Designing a minibinder for a gene transfer agent family protein

A phenylalanine on one of the target's helices marks this site, which also takes in neighbouring helices, a strand and a proline-containing loop. The target is a gene transfer agent family protein from Methylobacteriaceae, and the binder is a helical chain of 80 residues.

Target sequence: MSRTAHVAFFGDHDHTFDLAKPELIRELENLTGVGIGALVGRVIETRTFFHADLEAVLRLGLIGGGVHPKPAAHLVETYLPLMPLAEVQTIAIGTLAALWFGVKPTPEHIVNEETEQ

Starting binder: SEEEELERRKEELKERMHRRIDEALKDASPKTKEAYKEYIDELIDDLLAKLGPGKDETVELIAISRIDQAAHEVRRRMRQ

Every structure and outcome here comes from a computer model and remains untested by experiment. Each variant adds one mutation to the running best and is compared with it.

1. What's the binding outcome of S65A, in the binder's third helix? Prediction: an improvement. Ser65 hydrogen-bonds to the target backbone at Thr90 and Gly94, whereas alanine only brushes those residues and His6. Binder Glu73 gains a hydrogen bond to target Thr106. A small nonpolar group may suit this spot better than a hydroxyl that must shed water. S65A joins the running best.

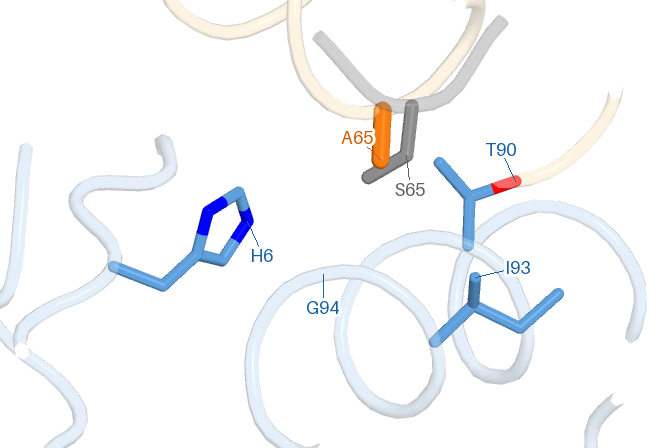
S65A beside target His6, Thr90, Ile93 and Gly94, with the old side chain gray, the new one orange and target residues blue. Each close-up shows one of several predicted models, with close polar atoms joined by dashes; the text counts only contacts that most of the models share.

2. Does E57D, in the third helix, sacrifice binding strength? Prediction: no, strength is preserved. The shorter aspartate gives up the glutamate's salt bridge to target Arg47 and finds no lasting partner, which suggests the bridge contributes little. Glu57 stays.

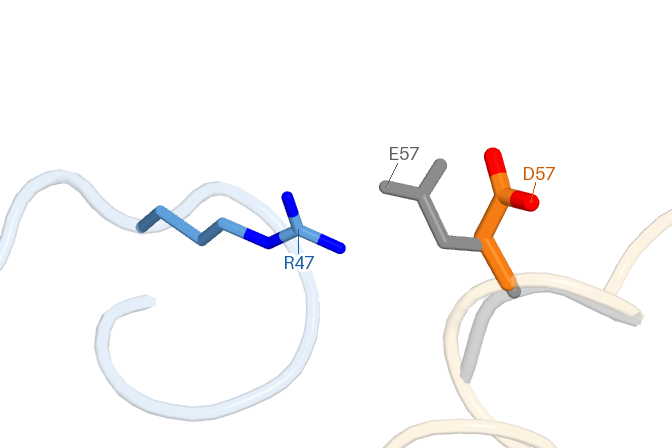
E57D with target Arg47.

3. Does L43N, in the second helix, disrupt the binder's association with the target? Prediction: no, association is promoted. Neither leucine nor the polar asparagine holds a steady contact with the target, although binder Arg77 now rests against target Val111. The contacts leave the gain largely unexplained. L43N is carried forward.

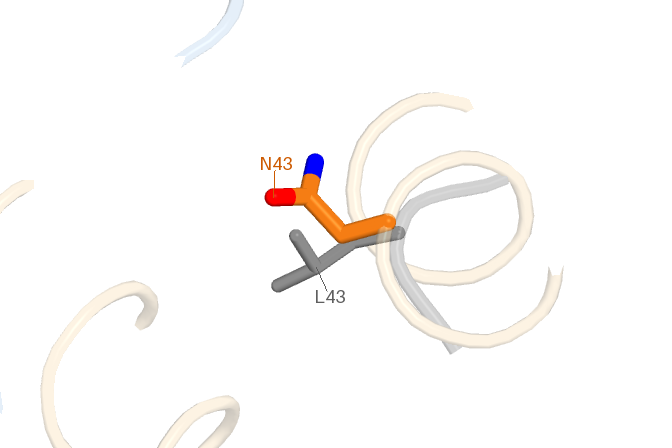
L43N, with no target residue near enough to draw.

4. What's the binding outcome of L51M, in the second helix? Prediction: no meaningful shift. Methionine keeps the leucine's contact with target Phe101 and also reaches Glu45, while binder Tyr36 picks up target Val111. Either greasy side chain seems able to cover the aromatic ring. Leu51 stays.

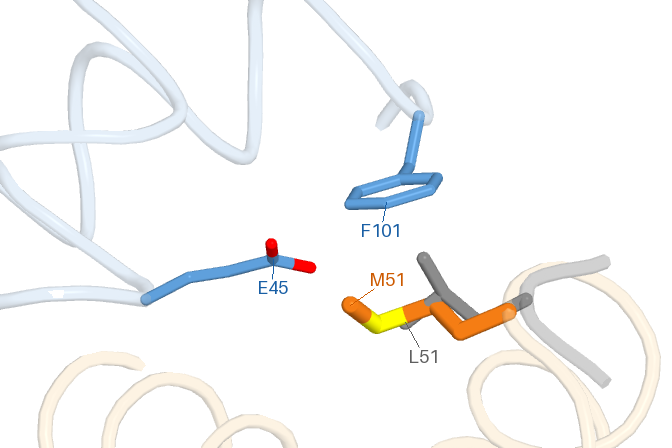
L51M with target Glu45 and Phe101.

5. Does L47V, in the second helix, sacrifice binding strength? Prediction: yes, strength is sacrificed. Both residues touch target Phe101, and a new salt bridge from binder Lys31 to target Glu113 does not offset the loss. Valine is shorter and less suited to helices, so it may fit the ring less snugly. Leu47 is retained.

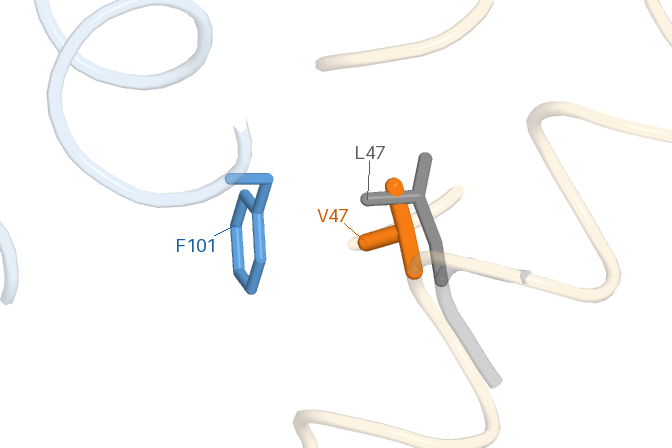
L47V with target Phe101.

6. Does V74L, in the third helix, disrupt association with the target? Prediction: yes, association is disrupted. Valine grazes target Val111, and leucine grazes Glu114 as well. Binder Ser29 gains a backbone hydrogen bond to target Glu114, and binder Lys31 trades its packing against target Ile110 for a salt bridge with Glu113. The extra bulk may displace this end of the target. Val74 stays.

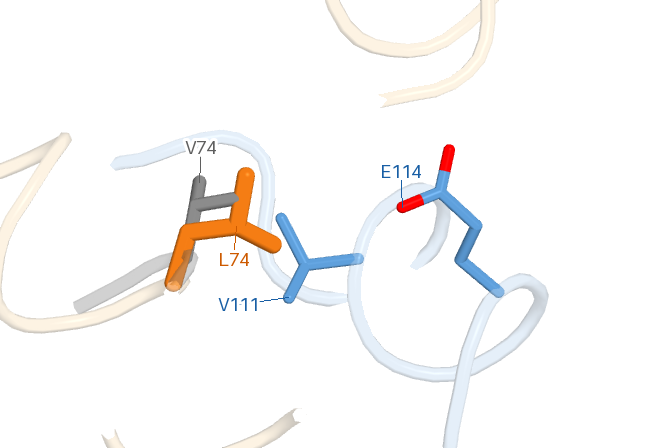
V74L with target Val111 and Glu114.

7. What's the binding outcome of Y39I, in the second helix? Prediction: a large reduction. Tyrosine lies along the target from Lys104 to Pro107 and hydrogen-bonds to the Lys104 backbone. Isoleucine, lacking ring and hydroxyl, only skims Pro107 and Ile110. Binder Ala35 and Tyr36 also lose target Pro107, and binder Lys31 loses target Ile110, suggesting that the tyrosine holds this whole stretch in place. Tyr39 is retained.

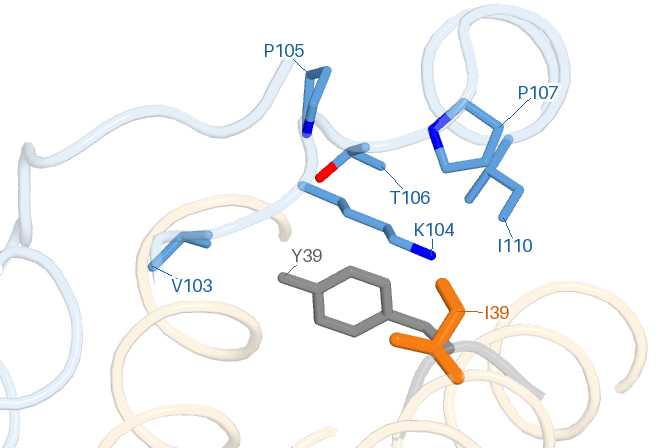
Y39I with target Val103, Lys104, Pro105, Thr106, Pro107 and Ile110.

8. Does H72I, in the third helix, sacrifice binding strength? Prediction: no, strength improves. Histidine leans on target Phe9, while isoleucine settles against Val7, Ala8 and Asp14, where a branched hydrophobic group probably fits the strand better. Binder Gln69 regains a hydrogen bond to the target's Val7 backbone. Binder Glu73 is no longer close to the like-charged target Glu108, though binder Arg77 loses its bond to target Asn112. H72I joins the running best.

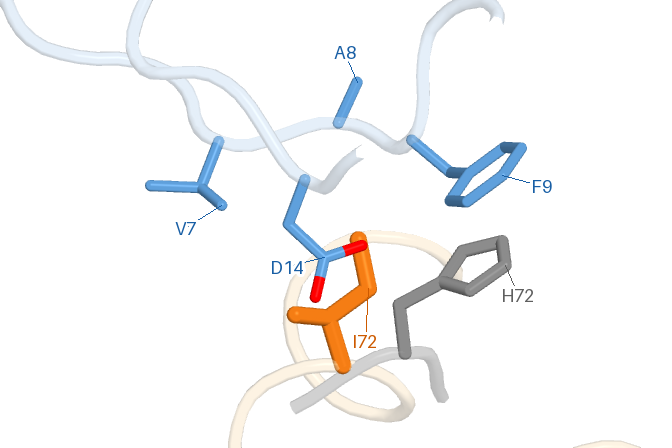
H72I with target Val7, Ala8, Phe9 and Asp14.

9. Does N43Q, in the second helix, disrupt association with the target? Prediction: no, association is unaffected. In the current complex, either amide makes only glancing contact with target Lys104. Binder Arg66 gains a hydrogen bond to the target's Ala97 backbone, and binder Asp46 loses touch with target Lys104. The longer side chain brings no evident advantage, so Asn43 stays.

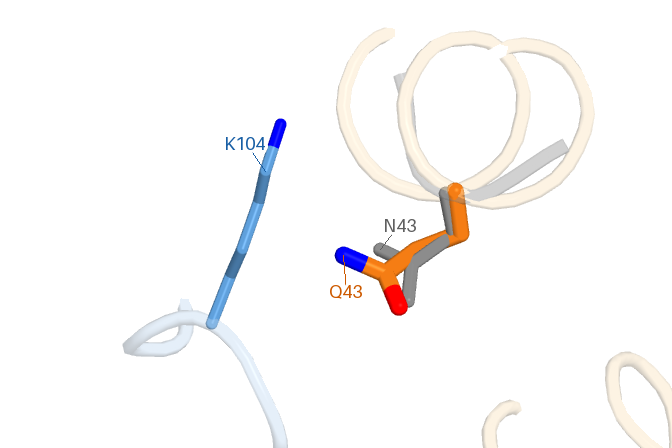
N43Q with target Lys104.

10. What's the binding outcome of E42D, in the second helix? Prediction: no meaningful shift. Glutamate hardly meets target Lys104 in the running best, whereas aspartate forms a salt bridge with it. Water may compete for these charges and cancel the benefit. Glu42 stays.

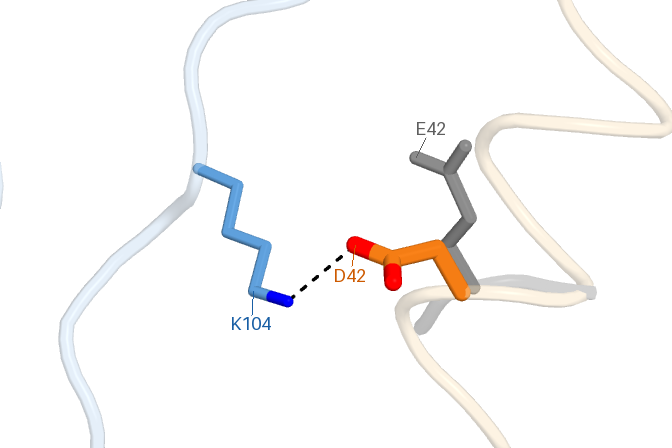
E42D with target Lys104.

11. Does A49K, in the second helix, sacrifice binding strength? Prediction: no, strength is preserved. Neither residue keeps a contact with the target, so the added length and charge presumably sit away from the interface. Ala49 stays.

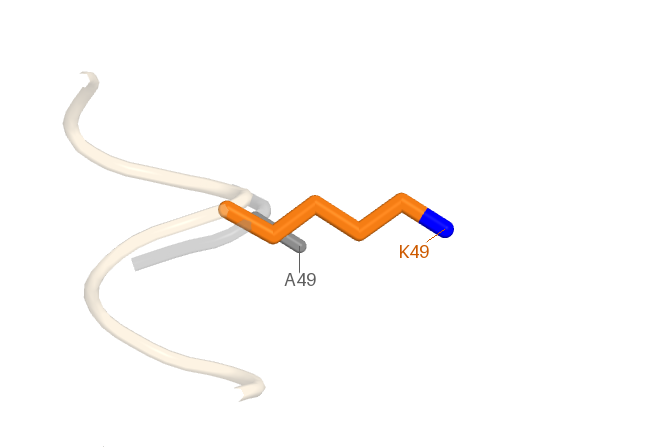
A49K, with no target residue within drawing range.

12. Does L61M, in the third helix, disrupt association with the target? Prediction: no, association is unaffected. Leucine and methionine both nestle against target Ile93, which seems to accept either hydrophobic shape. Leu61 is retained.

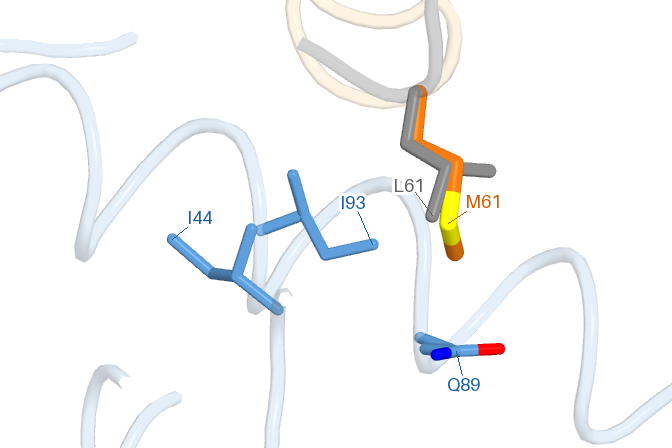
L61M with target Ile44, Gln89 and Ile93.

13. What's the binding outcome of R77H, late in the third helix? Prediction: no meaningful shift. Arginine only brushes target Glu108, His109 and Asn112, while histidine presses against Glu108 and Val111 and hydrogen-bonds to Asn112. Binder Thr32 also meets target Val111, but binder Glu73 now crowds the like-charged target Glu108, possibly offsetting any gain. Arg77 stays.

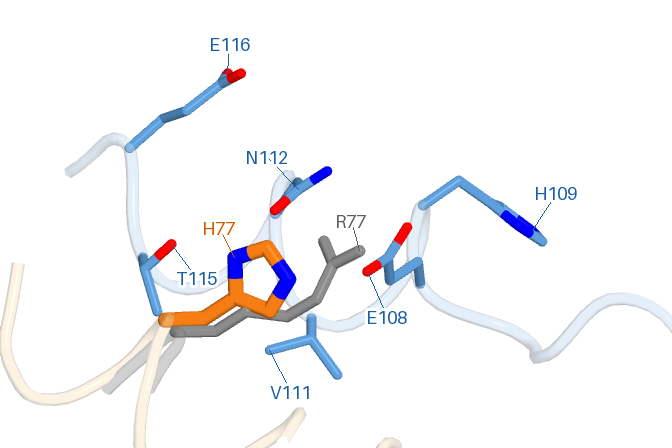
R77H with target Glu108, His109, Val111, Asn112, Thr115 and Glu116.

14. Does R77A, at the same position, sacrifice binding strength? Prediction: no, strength is preserved. Alanine replaces the arginine's light contacts with packing against target Val111, and binder Arg75 gains a salt bridge to target Asp14. With arginine, histidine and alanine faring alike, this position appears to matter little. The running best is unchanged.

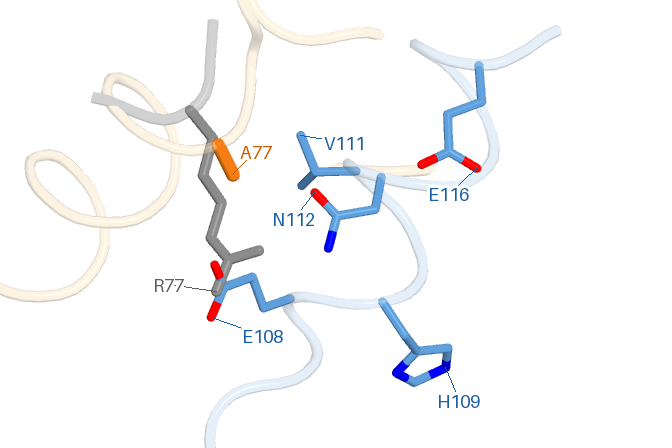
R77A with target Glu108, His109, Val111, Asn112 and Glu116.

15. Does E73Q, in the third helix, disrupt association with the target? Prediction: no, association is unaffected. Glutamate hydrogen-bonds to target Thr106, whereas glutamine merely grazes Glu108. Removing a negative charge near that acidic residue may compensate for the lost bond. Glu73 stays.

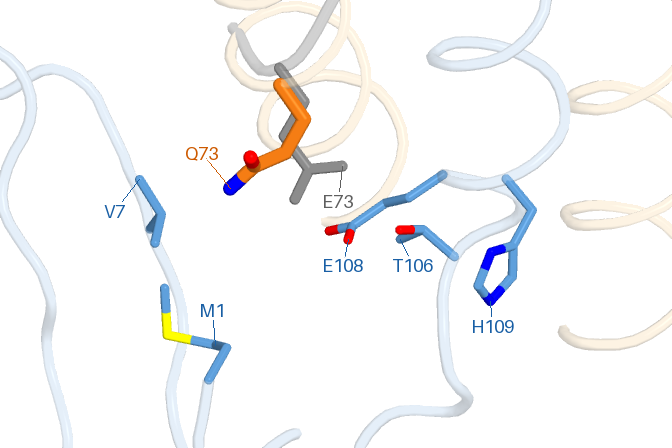
E73Q with target Met1, Val7, Thr106, Glu108 and His109.

16. What's the binding outcome of Q69I, in the third helix? Prediction: a reduction. Glutamine lies against target His6 and Val7, hydrogen-bonding to His6 and to the Val7 backbone. Isoleucine keeps only the packing against His6. The strand's polar groups probably need a partner that a hydrocarbon cannot supply. Gln69 is retained.

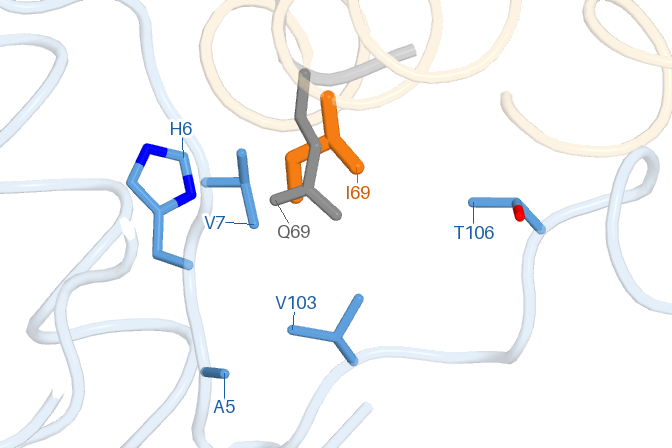
Q69I with target Ala5, His6, Val7, Val103 and Thr106.

17. Does I62K, in the third helix, sacrifice binding strength? Prediction: yes, and heavily. Isoleucine fills a hydrophobic patch formed by target Ile44, Ile93, Ala97 and Phe101. With lysine the model cannot place the binder reliably, so the new contacts are unknown. Burying a charge among these nonpolar residues is the likely problem. Ile62 stays.

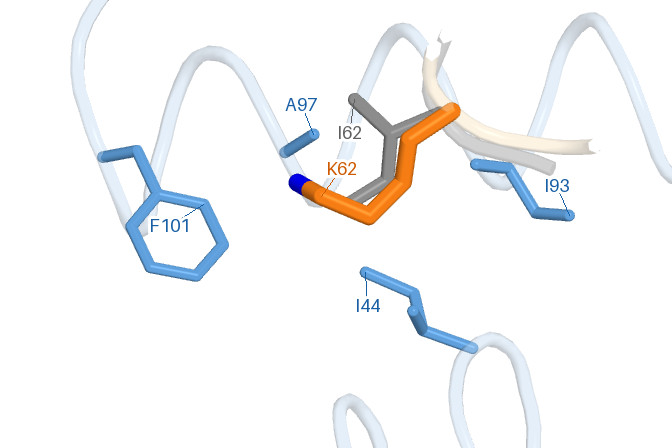
I62K with target Ile44, Ile93, Ala97 and Phe101.

18. Does L51M, in the second helix and now combined with Ile72, disrupt association with the target? Prediction: no, association is unaffected. Methionine again adds target Glu45 to the leucine's contact with Phe101. Binder Ser29 and Tyr36 pick up target Glu114 and Val111, respectively, without apparent benefit. Leu51 stays.

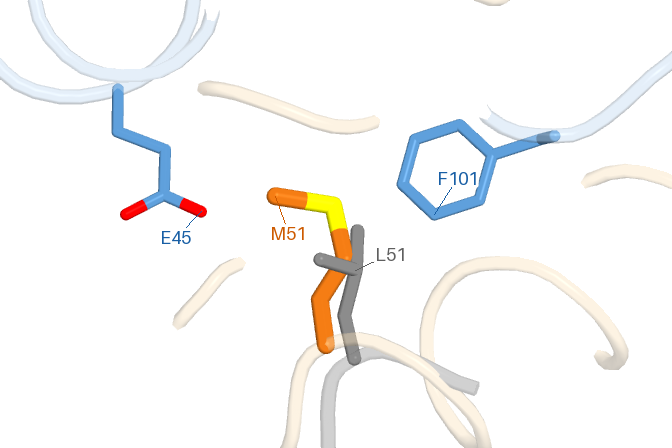
L51M with target Glu45 and Phe101.

19. What's the binding outcome of I72N, in the third helix? Prediction: a reduction. Asparagine abandons the isoleucine's packing against target Val7, Ala8 and Asp14, and only skims Phe9 and Asp14. Binder Gln69 loses its bond to the target's Val7 backbone, and binder Glu73 moves against the like-charged target Glu108. Isoleucine outperforms both polar residues seen here, suggesting a preference for nonpolar packing. Ile72 is retained.

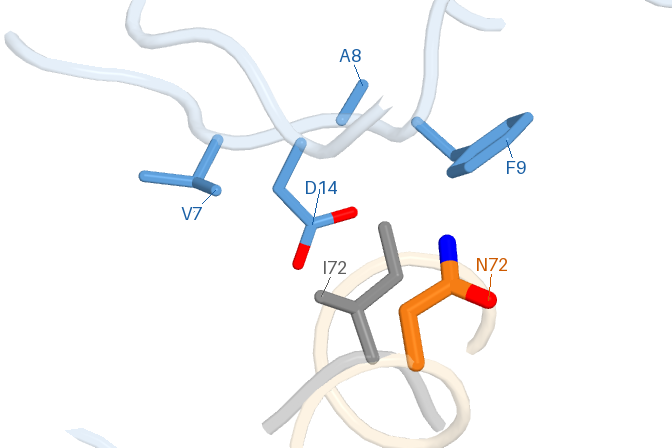
I72N with target Val7, Ala8, Phe9 and Asp14.

The best design overall carries S65A, L43N and H72I. It is predicted to bind far better than the starting binder, with a confidently modelled interface.

Final binder: SEEEELERRKEELKERMHRRIDEALKDASPKTKEAYKEYIDENIDDLLAKLGPGKDETVELIAIARIDQAAIEVRRRMRQ

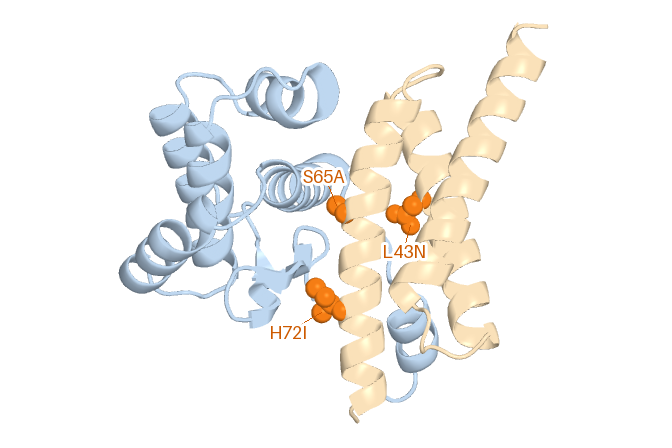
The whole final complex, with the target pale blue, the binder pale orange and side chains that differ from the start as orange spheres.

What does this target want from a binder? The predictions favor hydrophobic cover around target Phe101 and Ile93: isoleucine at binder position 62, leucine at 47, and leucine or methionine at 51 and 61. They favor tyrosine at binder position 39, laid along the target's Lys104 to Pro107 segment and bonded to its backbone. Along the target strand, they favor a hydrogen-bonding glutamine at binder position 69 beside a hydrophobic isoleucine at 72. Alanine suits binder position 65, and asparagine or glutamine suits 43, for reasons that remain unclear.

The predictions argue most strongly against burying a charge at binder position 62 or replacing the tyrosine at 39 with isoleucine. They also disfavor shortening 47, enlarging 74, stripping the amide from 69 and making 72 polar. The changes tried at binder positions 42, 49, 57, 73 and 77 leave predicted binding about the same, so an extra salt bridge or hydrogen bond is not in itself a sign of a better design.